User: The target is the DUF3847 domain-containing protein from Eubacteriales.

Target sequence: MDRSHAQGQETRKRNEQARRELREQERAEREAQITTLRQIRQNPKSSPGEKLRAVELLLELEKQGYFYL

Starting antibody Fv: VH: EVQLVQSGAEVKKPGESLKISCKGSGYLFEVAFIGWVRQMPGKGLEWMGDIFLFLDRTTYSEKFKVQVTISADKSISTAYLQWSSLKASDTAMYYCARARVKPKDLRRDYMDYWGQGTLVTVSS VL: DIVMTQTPLSLSVTPGQPASISCRSSQSLVDSDGDTLLHWYLQKPGQSPQLLIYKASNRFSGVPDRFSGSGSGTDFTLKISRVEAEDVGVYYCSQTLGSSVTFGQGTKVEIK

This is the structural model for those sequences.
Amino acid sequence: MDRSHAQGQETRKRNEQARRELREQERAEREAQITTLRQIRQNPKSSPGEKLRAVELLLELEKQGYFYL
Amino acid sequence: EVQLVQSGAEVKKPGESLKISCKGSGYLFEVAFIGWVRQMPGKGLEWMGDIFLFLDRTTYSEKFKVQVTISADKSISTAYLQWSSLKASDTAMYYCARARVKPKDLRRDYMDYWGQGTLVTVSS
Amino acid sequence: DIVMTQTPLSLSVTPGQPASISCRSSQSLVDSDGDTLLHWYLQKPGQSPQLLIYKASNRFSGVPDRFSGSGSGTDFTLKISRVEAEDVGVYYCSQTLGSSVTFGQGTKVEIK
């Protein structure tokens, strides 16, 4: 195996790790916004319209493969 | 990652119209505020207003209320700042910034991510 | 509008020494939930502003622990325990309690 092949494998490993870290950051931000929507839904001071909109967005996120908890 | 990418620099003449953009990515665009902040050359920061798509609400600083229009297109996660008739005194750097939402009263909170800025130069 | 007043407007600091910036608001920044809606930003030369401290005392992600915020009601302080070269720029306090957001005038921090 020549040095060019070994360098290619090392670059591939770094790229895979960077992609995983980016996915984790995006998931964490999504989770923060889901938490915000749940807080709006649960807040007694939220209007019925605000609660409905929060539920609609939470359901939309579930349909996109995000599990509702 | 959360990113706000603004449209490029503009060189305009007084009386011309202009619409600059701020595209958000990495988060649910309508569950946050996008605010616009002006910085005149050598000066501080001035909040112009913001838009919050969760409620279809646009808010303006009284100073800028008549001078600009803030809008958004949620299908492309983009907010806009727009003038119908530019003045030389509109020469400035314009930033967009994302503000968090306080869930209890749906008030804007701190601005955690900022765009790179759009330089607008208005001269004869 | 809630007026935000910063002091000093300019600060020249020897590297490794502490720095302190004051921000005063024209009215209390505590909301009905008990949150203090006072935030600090740094604008480094040629860059966009970046969040440092939110809600008076919380460091934003990635902000070094040499930065700290304190205060309540109408009087707030940002402290840098040991100023470094990368801390040069203009610091702004800002409030989000009012219907309009307002900023302080800014405090320019330079290295001697």
């Amino acid at each position: 195996m020549d040095r060019s092949h070994a360098q290619g494998q090392e670059t591939r490993k770094r790229n895979e790790q960077a992609r995983r870290e980016l996915r984790e950051q995006e998931r964490a931000e999504r989770e923060a916004q889901i938490t915000t929507l749940r807080q709006i839904r649960q807040n007694p001071k939220s209007s019925p319209g605000e609660k409905l909109r929060a539920v609609e967005l939470l359901l939309e996120l579930e349909k996109q493969g995000y599990f509702y908890l | 990652e959360v990113q706000l990418v603004q449209s490029g620099a503009e060189v305009k003449k007084p009386g011309e119209s202009l619409k600059i953009s701020c595209k958000g990515s990495g988060y649910l665009f309508e569950v946050a505020f996008i605010g616009w902040v002006r910085q005149m050359p050598g000066k501080g920061l001035e909040w112009m207003g913001d838009i919050f798509l969760f409620l279809d609400r646009t808010t303006y600083s009284e100073k800028f209320k008549v001078q600009v229009t803030i809008s958004a297109d949620k299908s492309i996660s983009t907010a806009y700042l727009q003038w119908s008739s530019l003045k030389a005194s509109d020469t400035a750097m314009y930033y967009c910034a994302r503000a968090r939402v306080k869930p209890k009263d749906l008030r804007r909170d701190y601005m955690d991510y900022w765009g790179q800025g759009t330089l607008v130069t208005v001269s004869s | 509008d809630i007026v935000m007043t910063q002091t000093p407007l300019s600060l020249s600091v020897t590297p490794g020494q502490p720095a302190s910036i004051s921000c005063r608001s024209s009215q209390s920044l505590v909301d009905s939930d008990g949150d203090t809606l006072l935030h600090w930003y740094l604008q480094k030369p040629g860059q966009s502003p970046q969040l440092l401290i939110y809600k008076a005392s919380n460091r934003f992600s990635g902000v070094p622990d040499r930065f700290s915020g304190s205060g309540s009601g109408t009087d707030f302080t940002l402290k840098i325990s040991r100023v470094e070269a990368e801390d040069v720029g203009v610091y702004y306090c800002s409030q989000t309690l009012g219907s309009s957001v307002t900023f302080g005038q800014g405090t320019k921090v330079e290295i001697k």

Reply: Every structure and every change in binding here is a model's prediction, with no assay behind it.

User: Numbering runs sequentially along each chain, with H: for heavy, L: for light and no prefix for the target. What does H:R100W do in the first round?

Reply: It underperforms the starting design in silico. H:R100, in CDR-H3, forms a salt bridge with E29, whereas the tryptophan variant cannot be placed reliably on the target. The large, rigid ring may fit poorly here. The starting design stays as the parent, on which the next replacement is made.

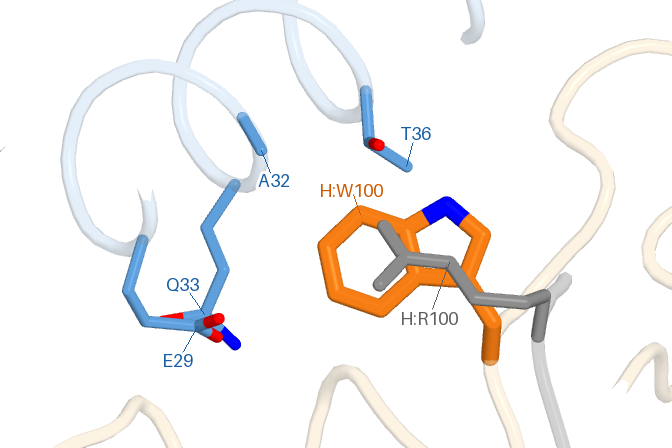
H:R100W beside E29, A32, Q33 and T36, with the old side chain gray, the new one orange and target residues blue. In every panel, a dashed line is a polar contact in that particular model; the description keeps to bonds found in a majority of the models.

User: What about H:L28N/H:K104E?

Reply: Predicted affinity is lower than the parent's. In CDR-H1, H:N28 still hydrogen bonds to Q33 but lacks the leucine's contact with L61. In CDR-H3, H:E104 only grazes Q39, and the backbone hydrogen bond from H:K104 to N43 is gone. Neighbouring CDR-H1 residues lose contacts too. Reduced hydrophobic packing may contribute, but neither replacement is tested alone.

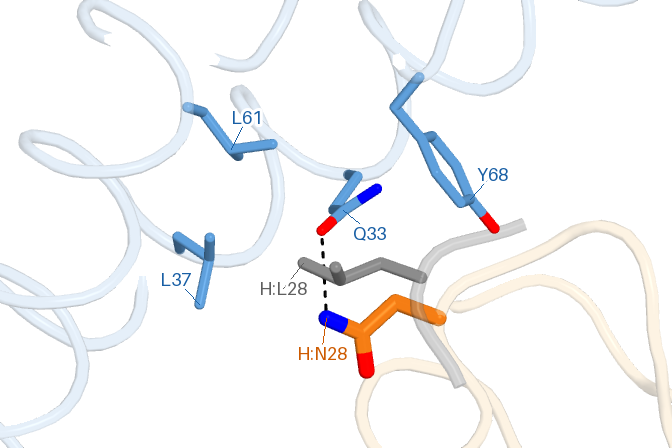
H:L28N with Q33, L37, L61 and Y68 of the target.

User: How does H:L28N/H:F54Y/H:R98F fare?

Reply: It is predicted to bind far worse, and no dependable complex emerges. In the parent, H:F54 of CDR-H2 sits among L37, I40, A54 and L57, H:R98 of CDR-H3 pairs with E29, and H:L28 touches L61. A hydroxyl added at H:54 could be costly to bury, though all three replacements are suspects.

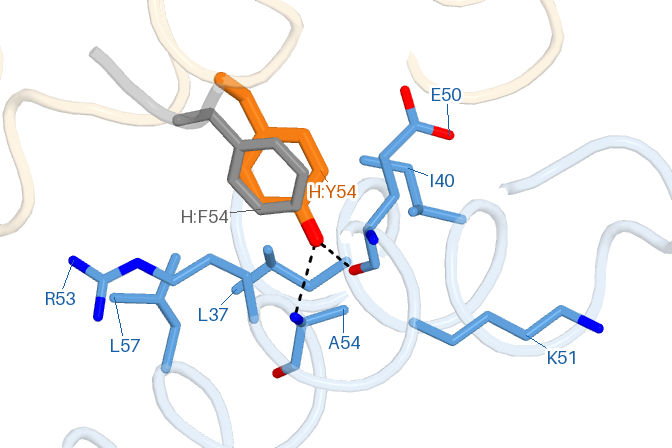
H:F54Y amid target residues including L37, I40, A54 and L57.

User: And H:V31Y/H:F54V/H:L55V?

Reply: Predicted affinity is much lower. In the parent, H:V31 of CDR-H1 and H:F54 both touch L37, while H:L55 lies against E50. The variant's placement is too uncertain to describe. Tyrosine might crowd the site while the shorter valines leave it underfilled.

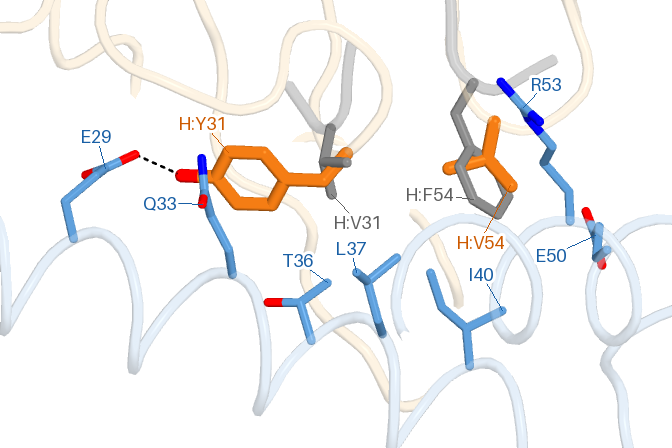
H:F54V and H:V31Y near Q33, T36, L37 and I40.

User: What happens with H:F54D/H:L55Y?

Reply: This pair underperforms by a wide margin in silico. The packing of H:F54 and H:L55 gives way to no trustworthy arrangement. Aspartate would bring a charge into a largely nonpolar patch beside the acidic E50, a plausible penalty, although the tyrosine's share is unknown.

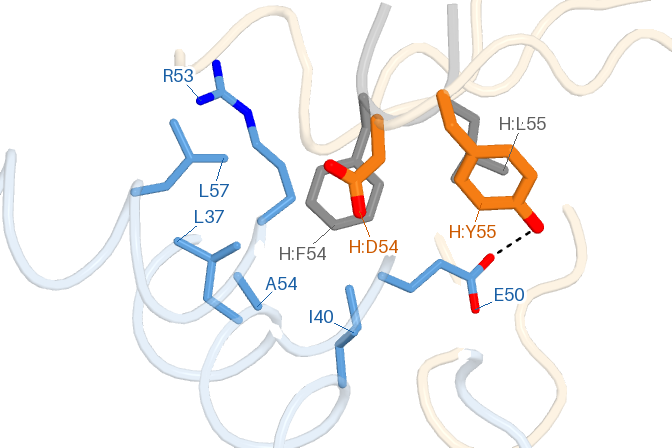
H:F54D and H:L55Y shown with L37, I40, E50 and R53.

User: What does H:R98Y do?

Reply: It outperforms the parent in silico. The salt bridge to E29 is exchanged for hydrogen bonds to both E29 and Q33, and the tyrosine also rests against E29. The binder shifts, bringing H:L28 onto L57 and moving H:Y27 from E29 to R30, with a backbone hydrogen bond to Q33, while H:L106 leaves I40. A ring with a polar tip seems to suit this spot by offering packing and hydrogen bonding together. This design becomes the parent.

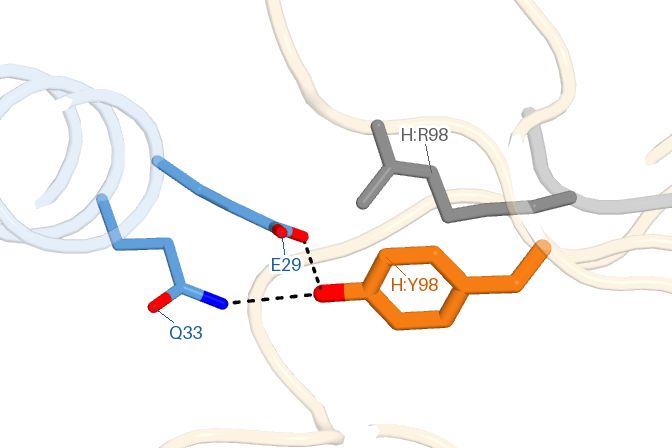
H:R98Y next to the target's E29 and Q33.

User: On that parent, how does H:F52Q/L:F60Y do?

Reply: It is predicted to bind much worse. H:F52 in CDR-H2 only brushes T36 and I40, and L:F60 in CDR-L2 lies against Q25; with both replaced, the model cannot settle on a binding mode. Such modest contacts do not explain so large a drop.

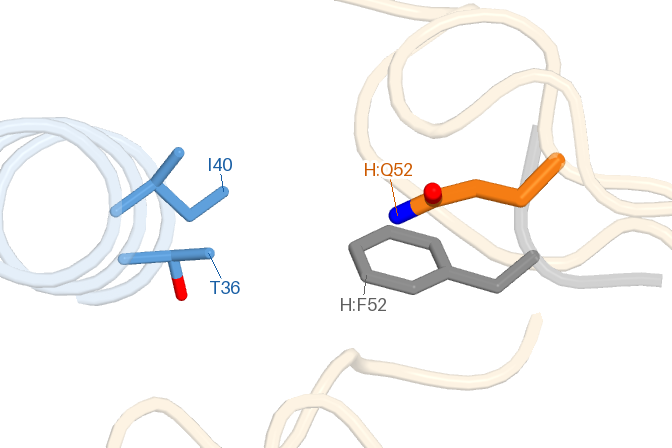
H:F52Q with T36 and I40.

User: What comes of H:E30A/H:V101I/H:R107K?

Reply: Predicted affinity is lower. In CDR-H1, H:A30 still touches L57 but cannot make the glutamate's salt bridge to R53. In CDR-H3, H:I101 meets T36 as valine does, and neither residue at H:107 has a lasting target contact. The lost charge pair is the likeliest cause, though the binder also shifts and trades other contacts.

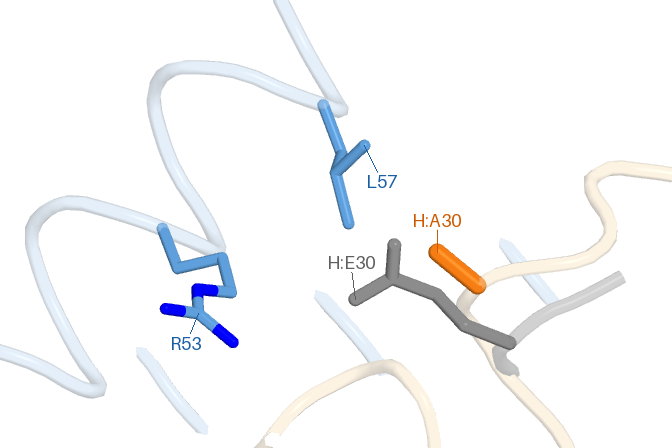
H:E30A alongside R53 and L57.

User: And the round with H:V31I/H:F54L/H:R100Q?

Reply: The variant underperforms in silico. H:F54 reaches L37, I40, R53, A54 and L57, but leucine retains only I40. H:I31 keeps Q33 and L37 while losing T36, and H:Q100 lies against E29 like the arginine. This suggests that hydrophobicity alone is not enough at H:54 and the broad ring matters, though that replacement is not isolated.

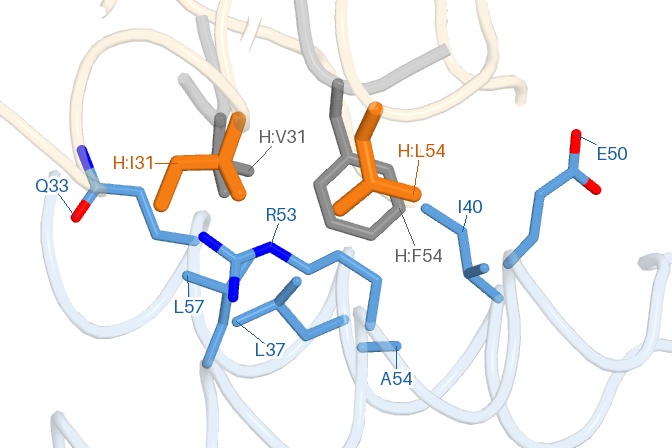
H:F54L and H:V31I with target residues including Q33, L37, I40 and L57.

User: What about H:D112K alone?

Reply: Predicted affinity is essentially unchanged. The CDR-H3 aspartate has no persistent target contact, while lysine forms salt bridges with E26 and E29. However, H:Y98 and H:R100 stop packing against E29, and H:Y27 loses its backbone hydrogen bond to Q33, so gains and losses may cancel. The parent stays.

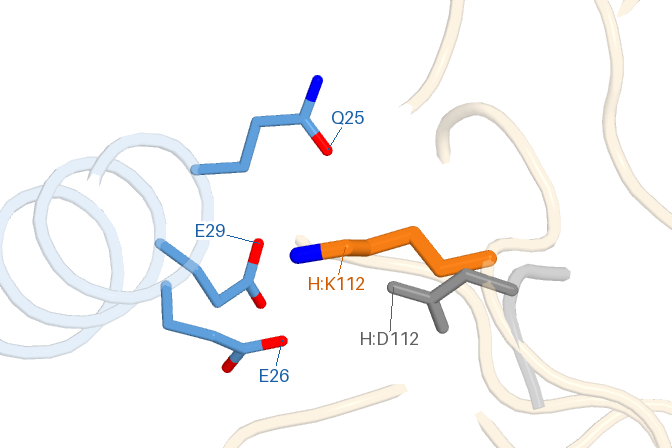
H:D112K near Q25, E26 and E29.

User: How does H:Y27E/H:V101L/L:S61H compare?

Reply: It is predicted to bind far worse. In the parent, H:Y27 of CDR-H1 contacts R30 and Q33, H:V101 touches T36, and L:S61 of CDR-L2 meets E21 and hydrogen bonds to the L22 backbone. The variant has no reliable placement, so the loss cannot be traced to any one site.

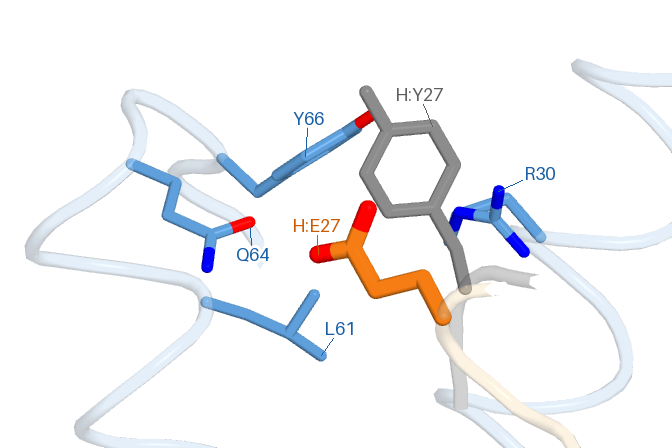
H:Y27E overlaid on the parent's pose, with R30, L61, Q64 and Y66.

User: What does H:L28W change?

Reply: It lowers predicted affinity. Tryptophan keeps the backbone hydrogen bond to Q33 and the contacts with L57 and L61, and extends to E60. It gives up the leucine's packing against Q33, however, and H:Y27 loses its backbone bond to that residue. Leucine's size appears to fit better.

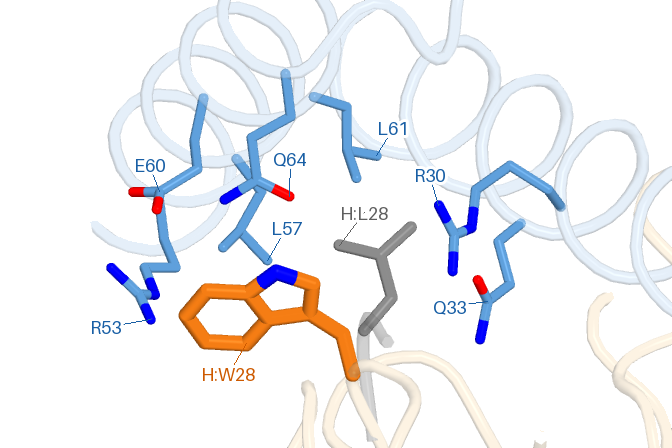
H:L28W among Q33, L57, E60 and L61.

User: And H:Y27S?

Reply: It is predicted to bind about as well as the parent, which is retained. Serine hydrogen bonds to R30, in place of the tyrosine's packing there and its backbone bond to Q33. An aromatic ring therefore seems dispensable at H:27.

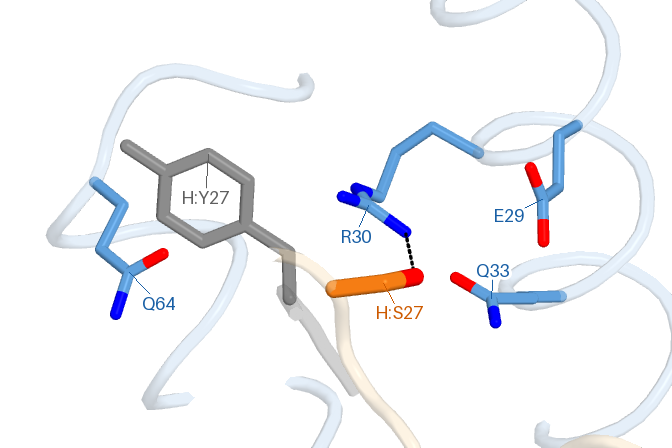
H:Y27S with E29, R30, Q33 and Q64.

User: What is the result for H:Y27N/H:L28V/H:L106Y?

Reply: It underperforms the parent in silico. H:N27 keeps no stable hold on R30 or Q33, and the shorter H:V28 retains L61 and its backbone bond but no longer packs against Q33 or L57. In CDR-H3, H:Y106 adds I40 to the existing T36 contact, apparently too little to offset the thinner CDR-H1 interface.

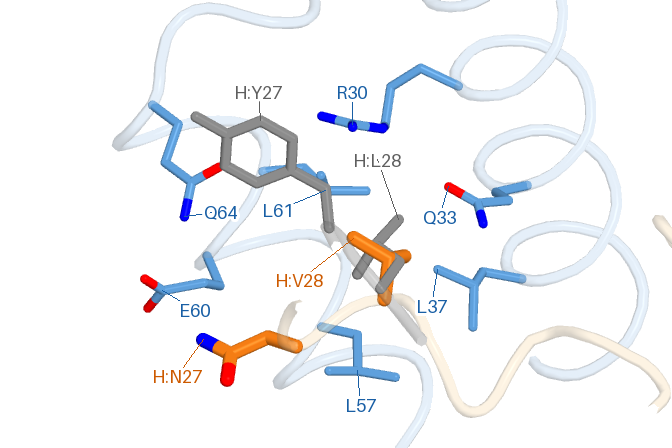
H:L28V and H:Y27N beside R30, Q33, L57 and L61.

User: How about H:F52W?

Reply: Predicted affinity falls sharply. Phenylalanine makes only glancing contact with T36 and I40, yet tryptophan leaves the complex poorly defined. The contacts do not account for this. Together with the round containing H:F52Q, it hints that H:F52 helps shape the binding loops in a space of limited size.

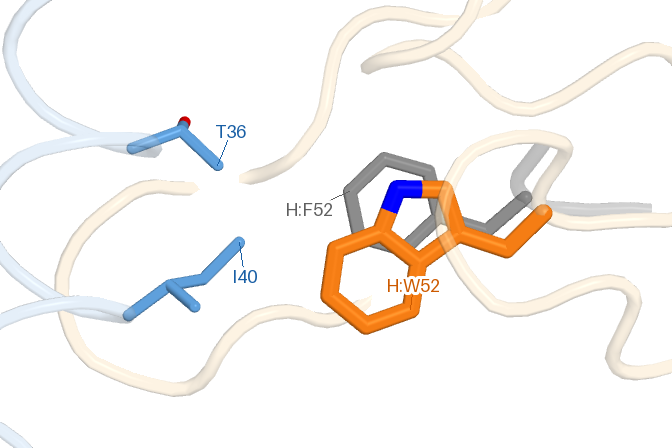
H:F52W beside the target's T36 and I40.

User: What does H:R100I/H:K104P do?

Reply: It is predicted to bind better. H:I100 rests against E29 as the arginine does, and H:P104 makes a backbone hydrogen bond to Q39, which the lysine hardly reaches. H:Y110 gains a hydrogen bond to E29 as H:Y98 lets go of it, H:V101 meets Q33, and the framework residue L:Y54 meets Q25. Proline restricts the backbone and may steady CDR-H3, while isoleucine is more compact than the earlier tryptophan. Their effects cannot be separated, and both pass into the new parent.

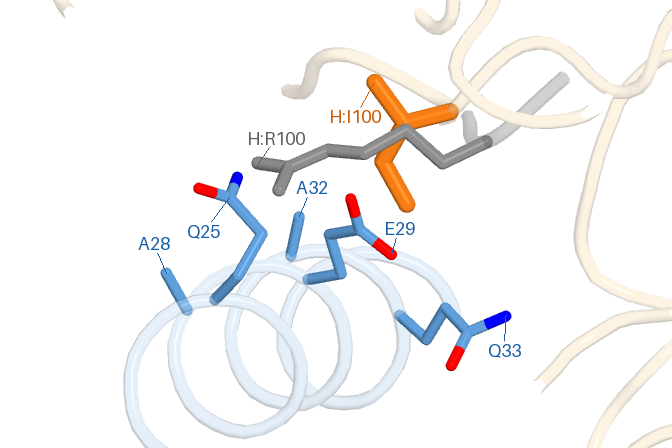
H:R100I with Q25, A28, E29, A32 and Q33.

User: How does H:E30Q/H:F54Y/L:S61T fare against it?

Reply: It underperforms heavily in silico, with no credible bound arrangement. The replacements affect the H:E30 salt bridge to R53, the hydrophobic seat of H:F54, and the L:S61 hydrogen bond to the L22 backbone. Both rounds containing H:F54Y show large predicted losses, which casts suspicion on the hydroxyl without isolating it.

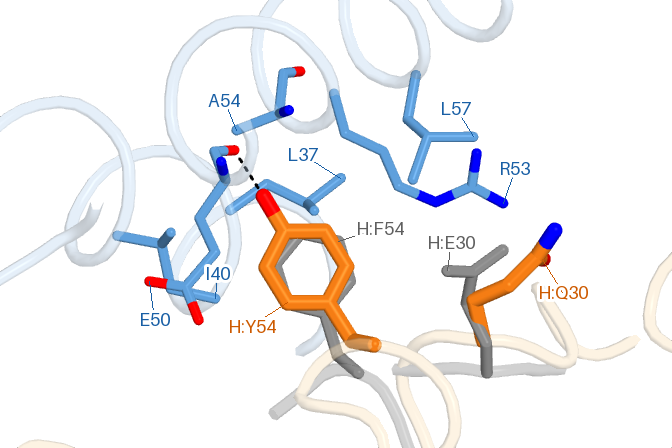
H:F54Y and H:E30Q near L37, I40, R53 and L57.

User: And H:A32I/H:R57D/H:D112K?

Reply: Predicted affinity is higher, and all three are carried forward. In this parent H:D112 sits near the like-charged E29; lysine instead forms salt bridges with E26 and E29 and a hydrogen bond to Q25. In CDR-H1, H:I32 just reaches E29 and Q33, where alanine has no lasting contact, and H:57 in CDR-H2 has none before or after. H:Y98 regains E29 but loses its bond to Q33. Relief of repulsion may explain the contrast with the earlier, neutral H:D112K result, but the other replacements could also contribute.

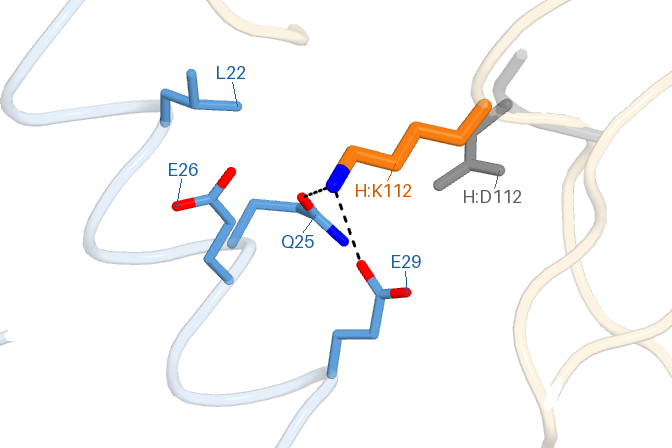
H:D112K with L22, Q25, E26 and E29.

User: Which design is best overall?

Reply: The one carrying H:A32I/H:R57D/H:R98Y/H:R100I/H:K104P/H:D112K. It is predicted to bind far better than the starting design, and its interface is modelled with confidence.

Its sequence: VH: EVQLVQSGAEVKKPGESLKISCKGSGYLFEVIFIGWVRQMPGKGLEWMGDIFLFLDDTTYSEKFKVQVTISADKSISTAYLQWSSLKASDTAMYYCAYAIVKPPDLRRDYMKYWGQGTLVTVSS VL: DIVMTQTPLSLSVTPGQPASISCRSSQSLVDSDGDTLLHWYLQKPGQSPQLLIYKASNRFSGVPDRFSGSGSGTDFTLKISRVEAEDVGVYYCSQTLGSSVTFGQGTKVEIK

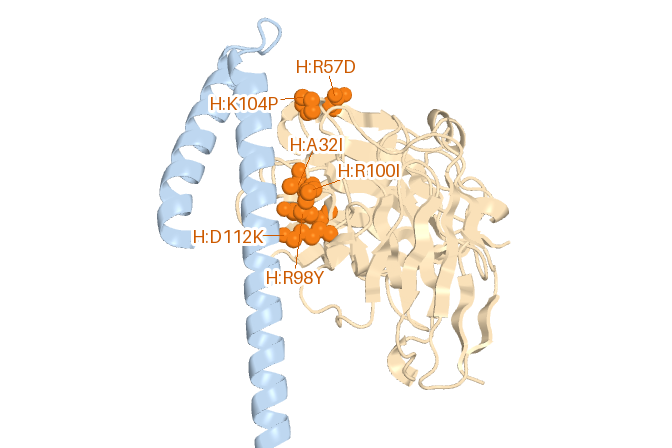
The whole final complex, with the target pale blue, the binder pale orange and side chains that differ from the start as orange spheres.

User: What does this target want from a binder?

Reply: The predictions favor closely fitted nonpolar side chains on the helical surface formed by L37, I40, A54, L57 and L61. That means phenylalanine at H:54 and H:52, leucine at H:28, and support from H:V31 and H:L55, with glutamate at H:30 pairing with R53 at the edge.

Around Q25, E26 and E29, they favor a mix of packing, hydrogen bonds and positive charge: tyrosine at H:98, isoleucine at H:100 and lysine at H:112, backed by H:Y110, L:Y54 and L:F60. Farther along, H:P104 makes a backbone bond to Q39. Only H:R98Y raises predicted affinity as a lone replacement; the other gains belong to combinations.

They disfavor tryptophan at H:28, H:52 and H:100, and every tested combination that replaces H:F54, removes the charge at H:30, or makes H:28 smaller or polar. H:27 tolerates serine. An added salt bridge does not guarantee higher predicted affinity, so each new contact has to be weighed against those it displaces.